Nanobody designs against a tail assembly chaperone

The target was the tail assembly chaperone from Prokaryotic dsDNA virus sp.

Target sequence: MANKKRGFIDLQIGGKKRTLHFSMNFWSEFTEQMNIPLQDIGLAFEKGISLKGIRALIYSALLANDQEQGNVIDYTLFSVGTWLDNLDSEKINDIVQTMLESKILGISMSENVKPGKAKPSKAK

Starting nanobody, numbered sequentially along the chain: QVQLQESGGGLVQAGGSLRLSCAVSGITFSRYTMYWYRQAPGKQRELVAIILRNGSTSYADSAKGRFTISRDNTKNTVYLQMDNLKPEDTAVYYCNADNAFGSYWGQGTQVTVSS

Here is the predicted structure of the unmutated complex.
């Protein structure tokens, strides 16, 4: 479920309530994890994101929030991978929708949409 | 099966109005951000308007002040009210939603604005 604040979502994951934040710190970490530039990130979603991509997405958003808040980091990329078993497709969709909405805040809308591609604005 | 179906396009004189609708099935509509795009002949597809899950909106500069996106979660439908239409608004208009498993597009509805 989307919460009141755009770019935040709370999850019960890894044994406690954790907060994901899709800030610019998230985008910096996520693009590094995916080894693709921000302008190309929309292509990673066009045919669907891999399990490694979902893991990277959640890890990067957790890390962004916890580092911003000064919280202890008690997880790794691989421990987040083990937590994916507790997320159904609707929750994963909520996470992705929250990420997509946060990108709109951080990137101005543009009329440059690549022909035949879904939503190239995600790649800017 | 996810389906997005646009309607409400047509021929209208400059200065006129049209209301586009996009009926959505196969997803939990209220959990999706919805988009309108348009594509004129020989041009790239461009984003026109966005409506978030909570009803907040954003518009391309070409649409601000003239177009209004809205949604009705009880009817699983997103709308684009287009006022003060201009010939440069002539395009095929598409609704769109994305998730982790891909991008969903309607087949589009033609809007033609005569001078």
């Amino acid at each position: 479920m989307a919460n009141k604040k755009r770019g935040f979502i709370d999850l019960q994951i890894g044994g406690k309530k954790r907060t994901l934040h899709f800030s610019m710190n998230f985008w910096s970490e996520f693009t590094e994890q995916m080894n693709i530039p921000l302008q190309d990130i929309g292509l990673a979603f066009e045919k669907g994101i891999s399990l490694k991509g979902i893991r990277a997405l959640i890890y990067s958003a957790l890390l962004a929030n916890d580092q911003e808040q000064g919280n202890v980091i008690d997880y790794t990329l691989f421990s987040v991978g083990t937590w994916l078993d507790n997320l159904d497709s609707e929750k994963i969709n909520d996470i992705v929708q929250t990420m997509l909405e946060s990108k709109i805040l951080g990137i101005s809308m543009s009329e440059n949409v690549k022909p035949g591609k879904a939503k190239p604005s995600k790649a800017k | 099966q996810v389906q997005l179906q646009e309607s409400g396009g047509g021929l209208v004189q400059a200065g006129g109005s049209l209301r586009l609708s996009c009926a959505v099935s196969g997803i939990t509509f209220s959990r999706y951000t919805m988009y309108w795009y348009r594509q004129a002949p020989g041009k790239q597809r461009e984003l026109v308007a966005i409506i978030l899950r909570n009803g907040s909106t954003s518009y391309a500069d070409s649409a601000k002040g003239r177009f209004t996106i809205s949604r009705d979660n009880t009817k699983n439908t997103v709308y684009l009210q287009m006022d003060n239409l201009k010939p440069e608004d002539t395009a095929v208009y598409y609704c769109n939603a994305d998730n982790a498993f891909g991008s969903y597009w309607g087949q589009g509805t033609q809007v033609t604005v005569s001078s």

All structures and changes in binding described here were computed predictions, with nothing measured at the bench.

The first design, R31->H in CDR1, ranked worse than the starting nanobody. The arginine had formed salt bridges with E90 and D94 on a target helix. Histidine is shorter and mostly neutral, so it probably could not serve both carboxylates, although the variant could not be placed reliably on the target.

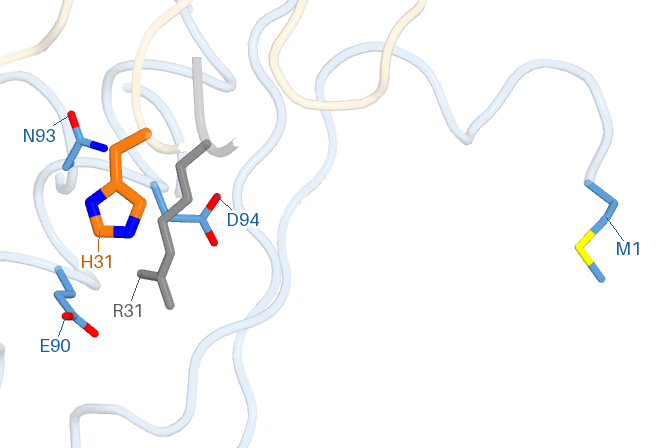
R31->H near target E90, N93 and D94, with the old side chain gray, the new one orange and target residues blue. Throughout, dashed lines are the polar contacts of just the one model drawn; the discussion ignores those that don't recur across predictions.

S103->I, in CDR3, was predicted to weaken binding greatly. The serine had only grazed target E46, and the variant gave no trustworthy pose. A bulky, branched side chain may have been hard to accommodate in this part of the loop.

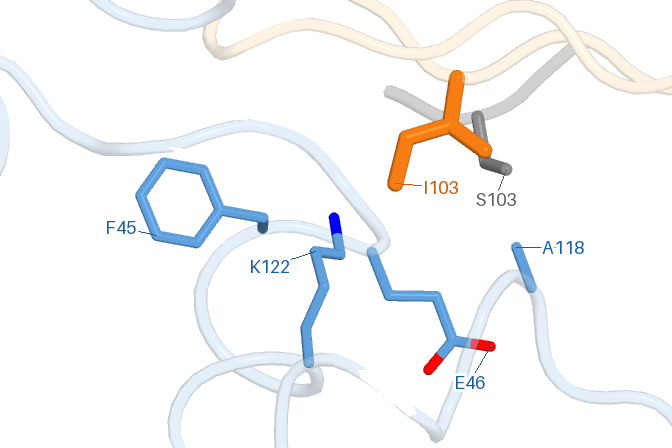
S103->I laid onto the earlier design's pose, with target F45, E46, A118 and K122.

Next door, G102->S also ranked far worse. The glycine had lain lightly against target residues F45 to G48. Again the pose was uncertain, but the loop may have needed the close approach or unusual backbone angles that glycine allows.

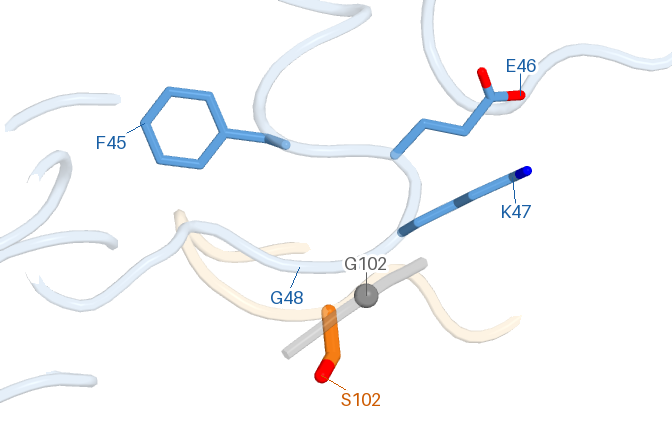
G102->S laid onto the earlier design's pose, beside target F45 to G48.

With N54->D in CDR2, the nanobody was predicted to bind much more tightly. The asparagine had made no consistent contact, whereas the aspartate formed a salt bridge with target R6. The two side chains are nearly the same size, so the added charge was the likely cause. This design became the running best, and D54 was carried forward.

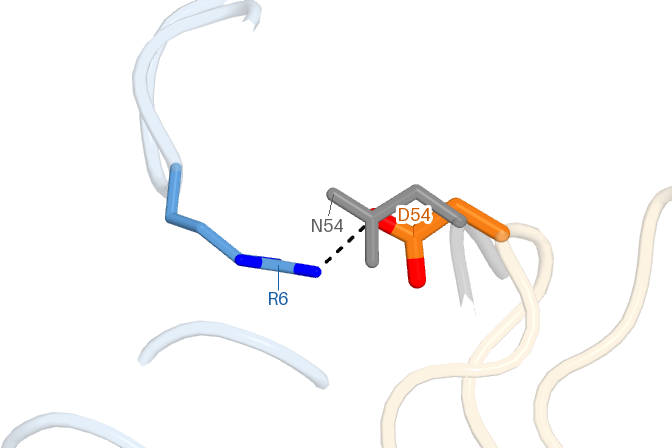
N54->D with target R6.

T33->H, in CDR1, ranked worse than the new running best. The threonine had hydrogen-bonded to target E101 and, through its backbone, to Q97. The variant adopted a different pose, in which the histidine hydrogen-bonded to target E29 and rested against E29 and Y59, apparently a poorer arrangement.

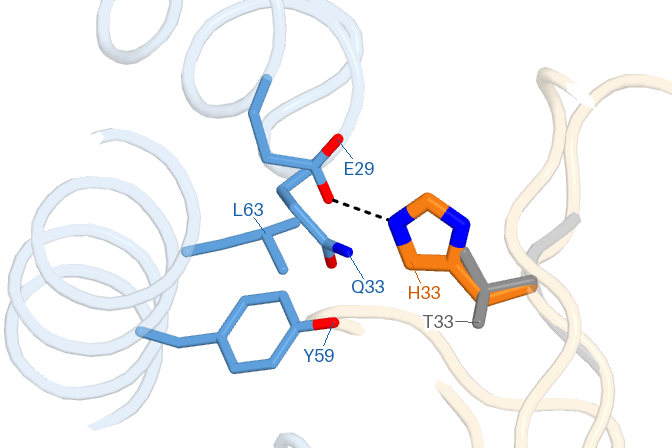
T33->H with the old binder laid onto the new pose, near target E29, Q33, Y59 and L63.

The CDR2 replacement I50->D was predicted to destabilize the complex severely. Nonpolar contact with target I104 gave way to a salt bridge with K103, and the pose shifted. Despite some new contacts elsewhere, binder Y35 also left I104, and binder D54 lost its bridge to R6. The new charge pair seemingly could not repay those losses.

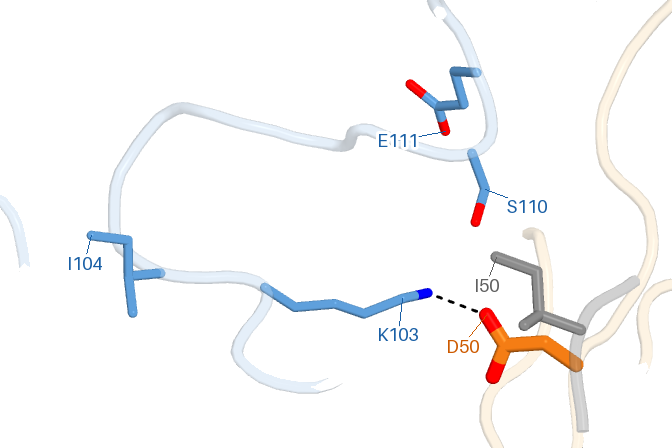
I50->D among target K103, I104, S110 and E111.

Y32->Q + T33->H + I50->D + D98->I, spanning all three CDRs, was predicted to strengthen binding. In CDR3, I98 kept the backbone hydrogen bond to target Q97 and added contacts with F45, L100 and M109, a hydrophobic group better suited to isoleucine than to aspartate. Binder H33 lay against target Q97 and E101 and hydrogen-bonded to Q97. Binder Q32 gave up the tyrosine's hold on target N93 and only brushed Q97, while D50 had no steady partner in place of target I104. In the shifted pose, binder R53 gained a salt bridge to D94 and binder S103 a backbone bond to F45, though Y35 and L52 lost packing.

Burying I98 was a plausible source of the gain, but no design isolated it. Two of these replacements had ranked worse alone, so their effects may have depended on context or been outweighed. All four were carried forward in the running best.

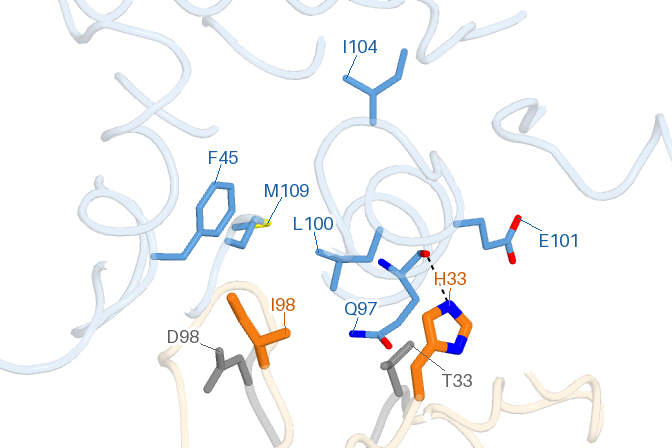
D98->I and T33->H with target F45, Q97, L100, E101, I104 and M109.

On that background, G102->H ranked worse. Like glycine, the histidine only skimmed target F45 to G48, but the backbone pairing around it changed. Binder A100 lost its bond to target I49 and S103 its bond to E46, while binder F101 took over I49. A side chain here seemed to disturb the alignment of CDR3 with the target loop.

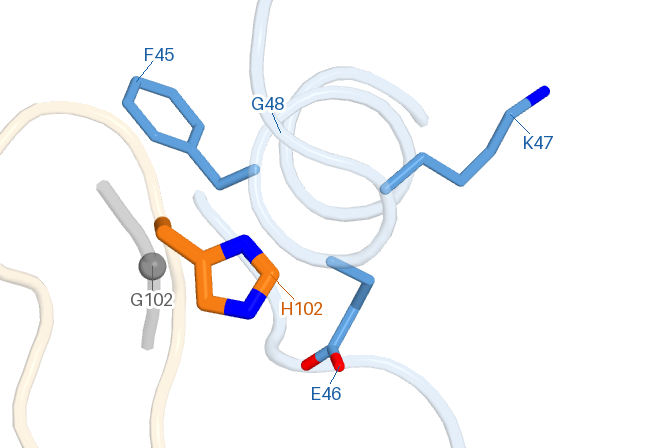
G102->H alongside target F45 to G48.

S56->T, in CDR2, left predicted binding essentially unchanged. The serine had lacked a regular partner, and the threonine hydrogen-bonded to target R6, but binder I98 lost contact with M109. The two effects may have cancelled, and the serine stayed.

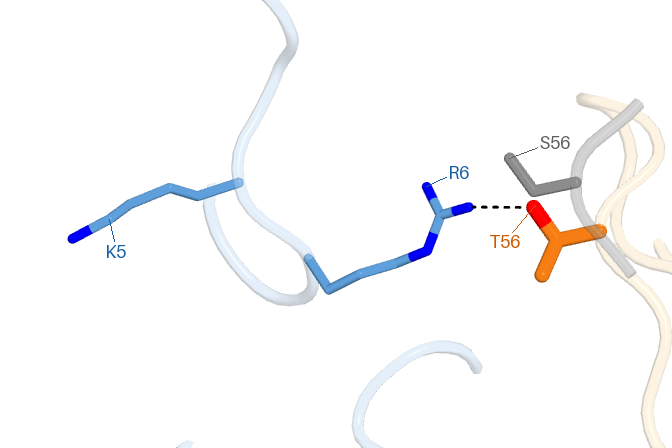
S56->T near target K5 and R6.

F101->W, in CDR3, ranked about level with the running best and was not kept. Tryptophan sat against target S89 and N93 as phenylalanine had, suggesting that the larger ring found little more to cover. The backbone of binder R31 gained a hydrogen bond to N93, and I98 again lost target M109.

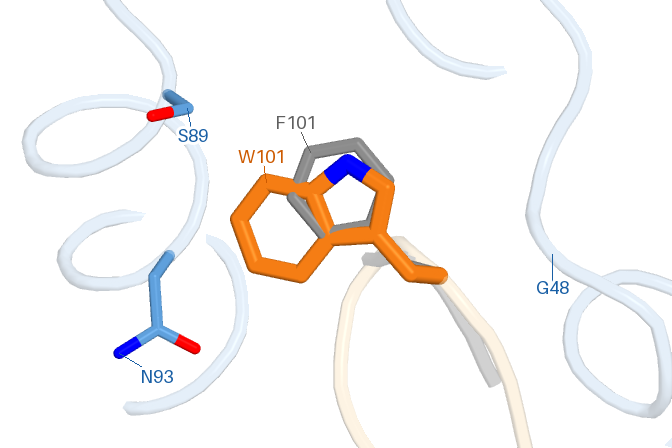
F101->W with target G48, S89 and N93.

The CDR2 replacement R53->K made no clear difference to the ranking. Lysine kept the positive charge but not the salt bridge to target D94, making only glancing contact with D94 and E101. The pose shifted and binder H33 gained a hydrogen bond to E101, which perhaps compensated. The running best retained arginine.

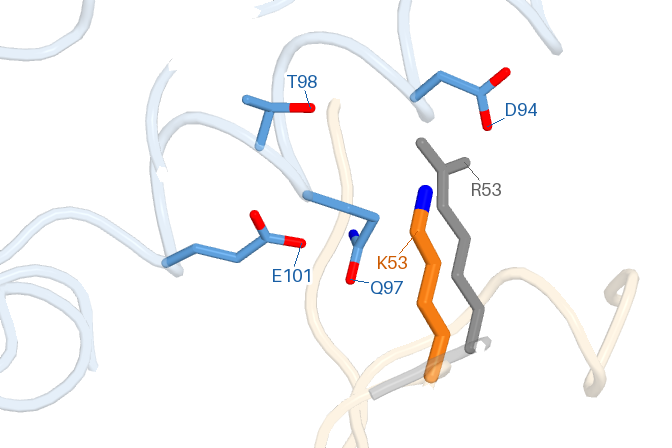
R53->K beside target D94, Q97, T98 and E101.

The F101->I design was predicted to bind more weakly. The ring's packing against target S89 and N93 disappeared, and the isoleucine instead made a main-chain hydrogen bond with G48. The pose moved, with binder R31 gaining a backbone bond to N93 and binder W105 leaving S110. A short, branched side chain probably covered the helix less well.

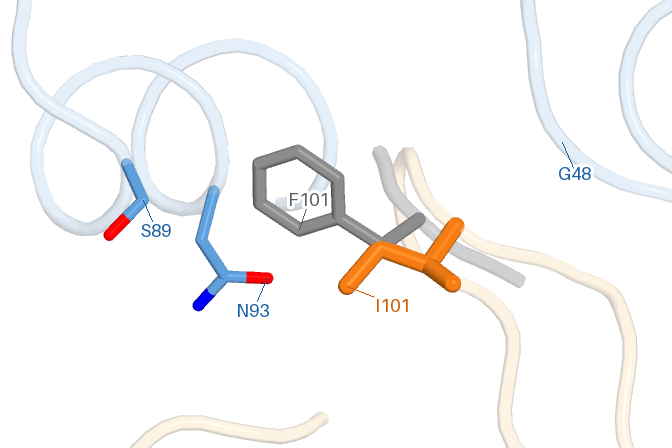
F101->I near target G48, S89 and N93.

L52->H + S58->Y + G102->L + S103->H ranked far worse. In CDR2, H52 made fuller contact with target E101, and position 58 traded a hydrogen bond to K103 for one to E111. In CDR3, L102 merely grazed target G48, and H103 leaned on E46 without the serine's backbone bonds to F45 and E46. As the pose shifted, binder I98 lost F45 and M109, and A100 lost its bond to I49. Earlier results made the CDR3 pair the likelier culprits, though the four effects could not be separated.

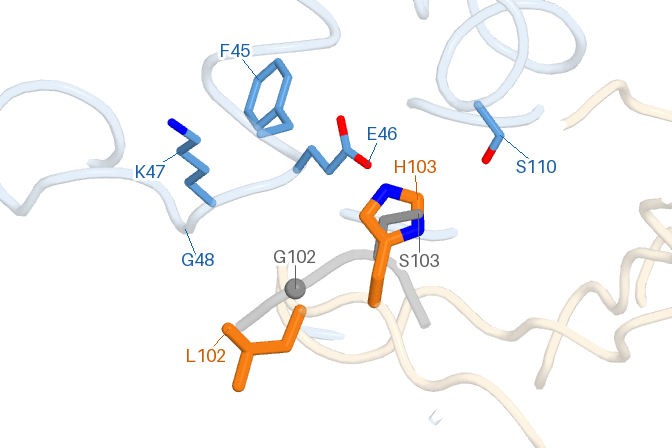
S103->H and G102->L with target F45 to G48 and S110.

F101->R was predicted to bind about as tightly as the running best and was not adopted. Packing against target S89 and N93 gave way to a main-chain bond with G48, and the backbone of binder R31 bonded to N93. Isoleucine had made much the same exchange and fared worse, so these contacts did not explain the tolerance for arginine.

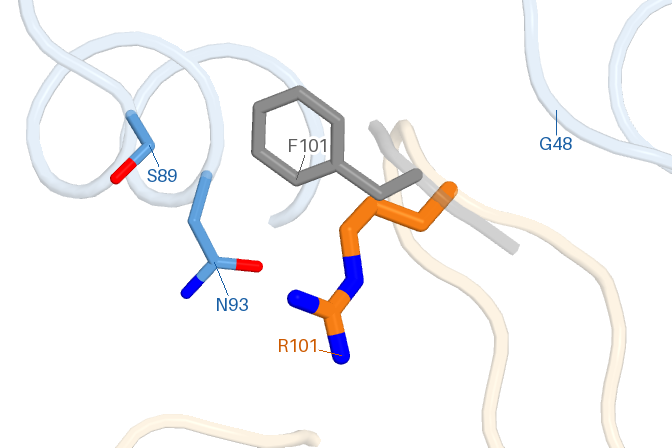
F101->R beside target G48, S89 and N93.

F101->L was predicted to weaken binding. Leucine likewise exchanged target S89 and N93 for the backbone bond to G48, while binder L52 picked up contact with R6. Phenylalanine, tryptophan and arginine all end in broad, flat groups that leucine and isoleucine lack, so shape or reach may have mattered more here than hydrophobicity.

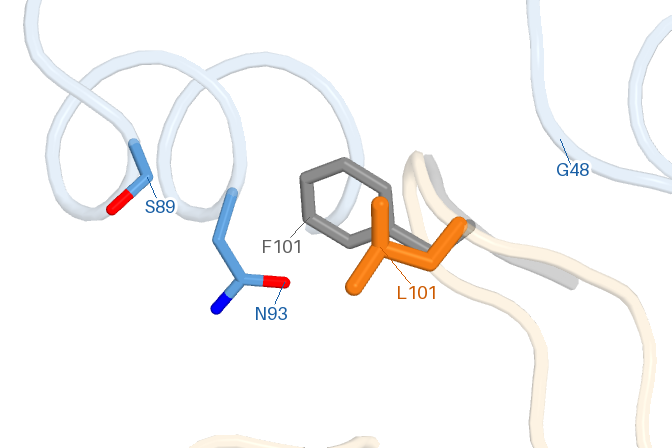
F101->L with target G48, S89 and N93.

N99->R, also in CDR3, had little effect on predicted binding. The arginine preserved contact with target N93 and added a salt bridge to E90. However, the pose shifted, binder R31 lost its own bridge to E90, and framework Y37 and W105 left target S110. One arginine had apparently just displaced another, and N99 stayed.

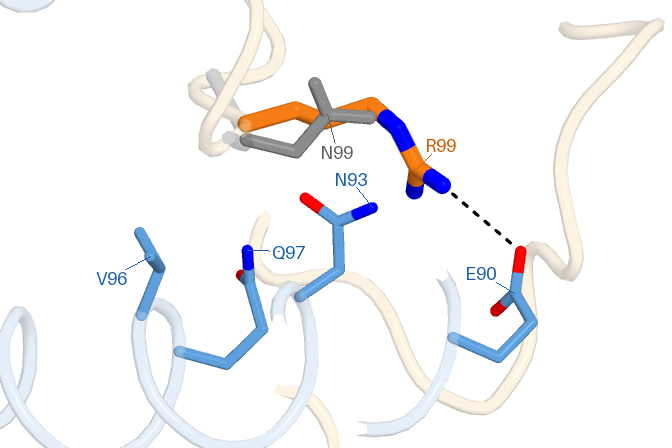
N99->R among target E90, N93, V96 and Q97.

In CDR1, Q32->S ranked about the same and was not carried forward. Both side chains made only slight contact with target Q97, consistent with a position that contributed little in this pose.

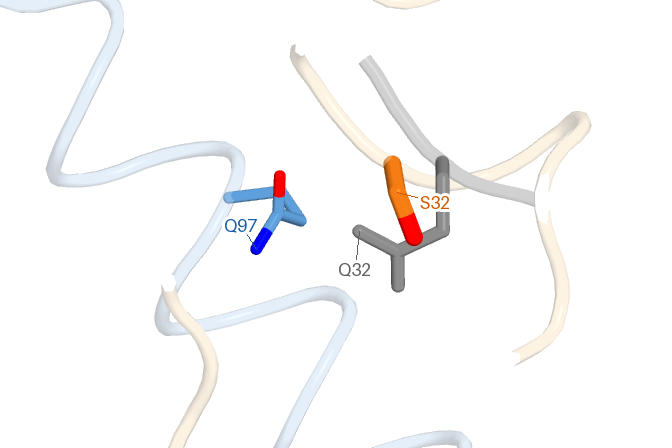
Q32->S next to target Q97.

Y35->N, at the end of CDR1, was predicted to destabilize the complex. The tyrosine had just reached target L100, and the asparagine just reached S110. The larger changes lay elsewhere: despite added CDR2 contacts with target E101, binder H33 lost packing and a hydrogen bond at Q97, and I98 lost F45. The ring may have helped to position its neighbours.

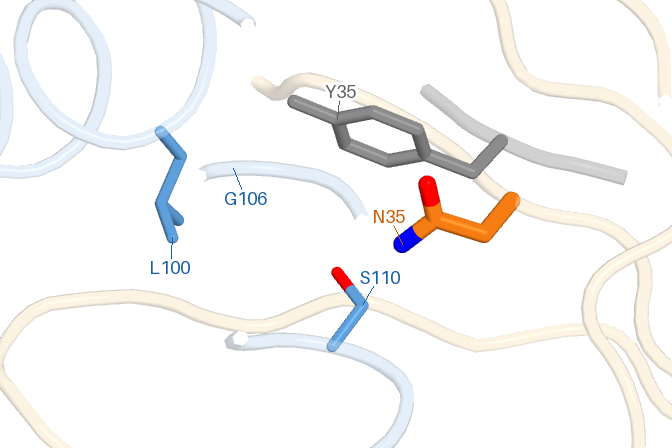
Y35->N with target L100, G106 and S110.

L52->F, in CDR2, was predicted to stabilize the complex. Where leucine had scarcely met target E101, phenylalanine lay against R6, E101 and K103, probably using the nonpolar stems of these charged side chains. Binder H33 traded packing and a hydrogen bond at Q97 for a hydrogen bond to E101, which binder R53 now also engaged. This design became the running best.

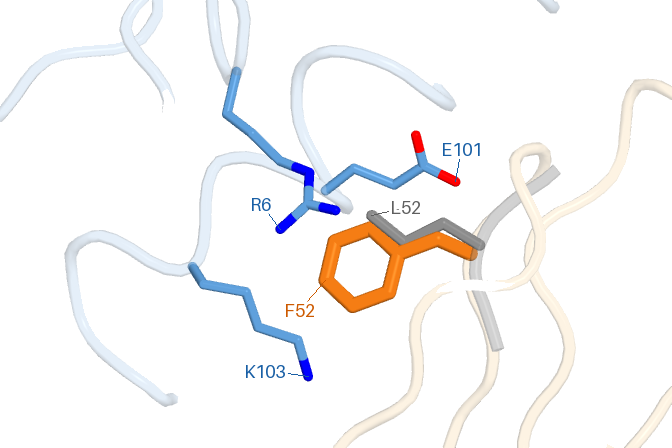
L52->F among target R6, E101 and K103.

The best design overall thus carried Y32->Q + T33->H + I50->D + L52->F + N54->D + D98->I. It ranked far better than the starting nanobody, and its interface was predicted with confidence.

Final sequence: QVQLQESGGGLVQAGGSLRLSCAVSGITFSRQHMYWYRQAPGKQRELVADIFRDGSTSYADSAKGRFTISRDNTKNTVYLQMDNLKPEDTAVYYCNAINAFGSYWGQGTQVTVSS

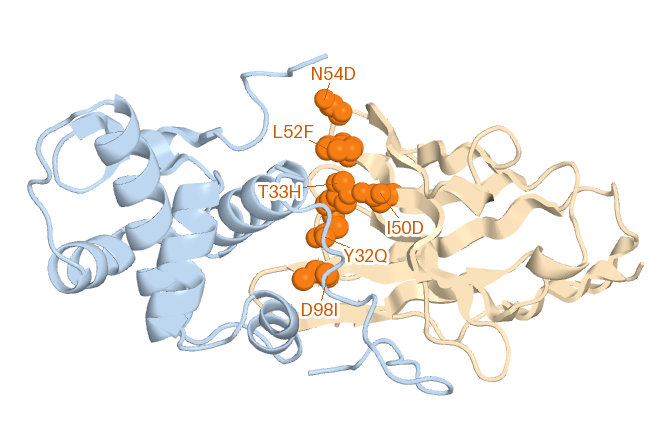
The whole final complex, with the target pale blue, the binder pale orange and side chains that differ from the start as orange spheres.

Taken together, the predictions favored a binder that followed the target helix from S89 to E101 and matched the charges around it. In the final model, binder R31 bridged to E90 and D94, R53 bridged to D94 and E101, and H33 hydrogen-bonded to Q97 and E101. The clearest single gains came from an acidic side chain at binder position 54, facing target R6, and an aromatic ring at 52. Hydrophobic I98, against target L100 and M109, and D50, finally paired with K103, suited their surroundings but improved the ranking only as part of a combined replacement.

In CDR3, the predictions favored glycine at 102 and serine at 103, with the nearby backbone paired to target F45, E46 and I49, and a large, flat-ended side chain at 101. They disfavored added bulk at binder 102 or 103, branched aliphatic residues at 101, histidine for R31, asparagine for Y35, and T33->H or I50->D alone. Extra polar contacts from positions 56 and 99 brought no predicted gain when existing contacts were lost in exchange.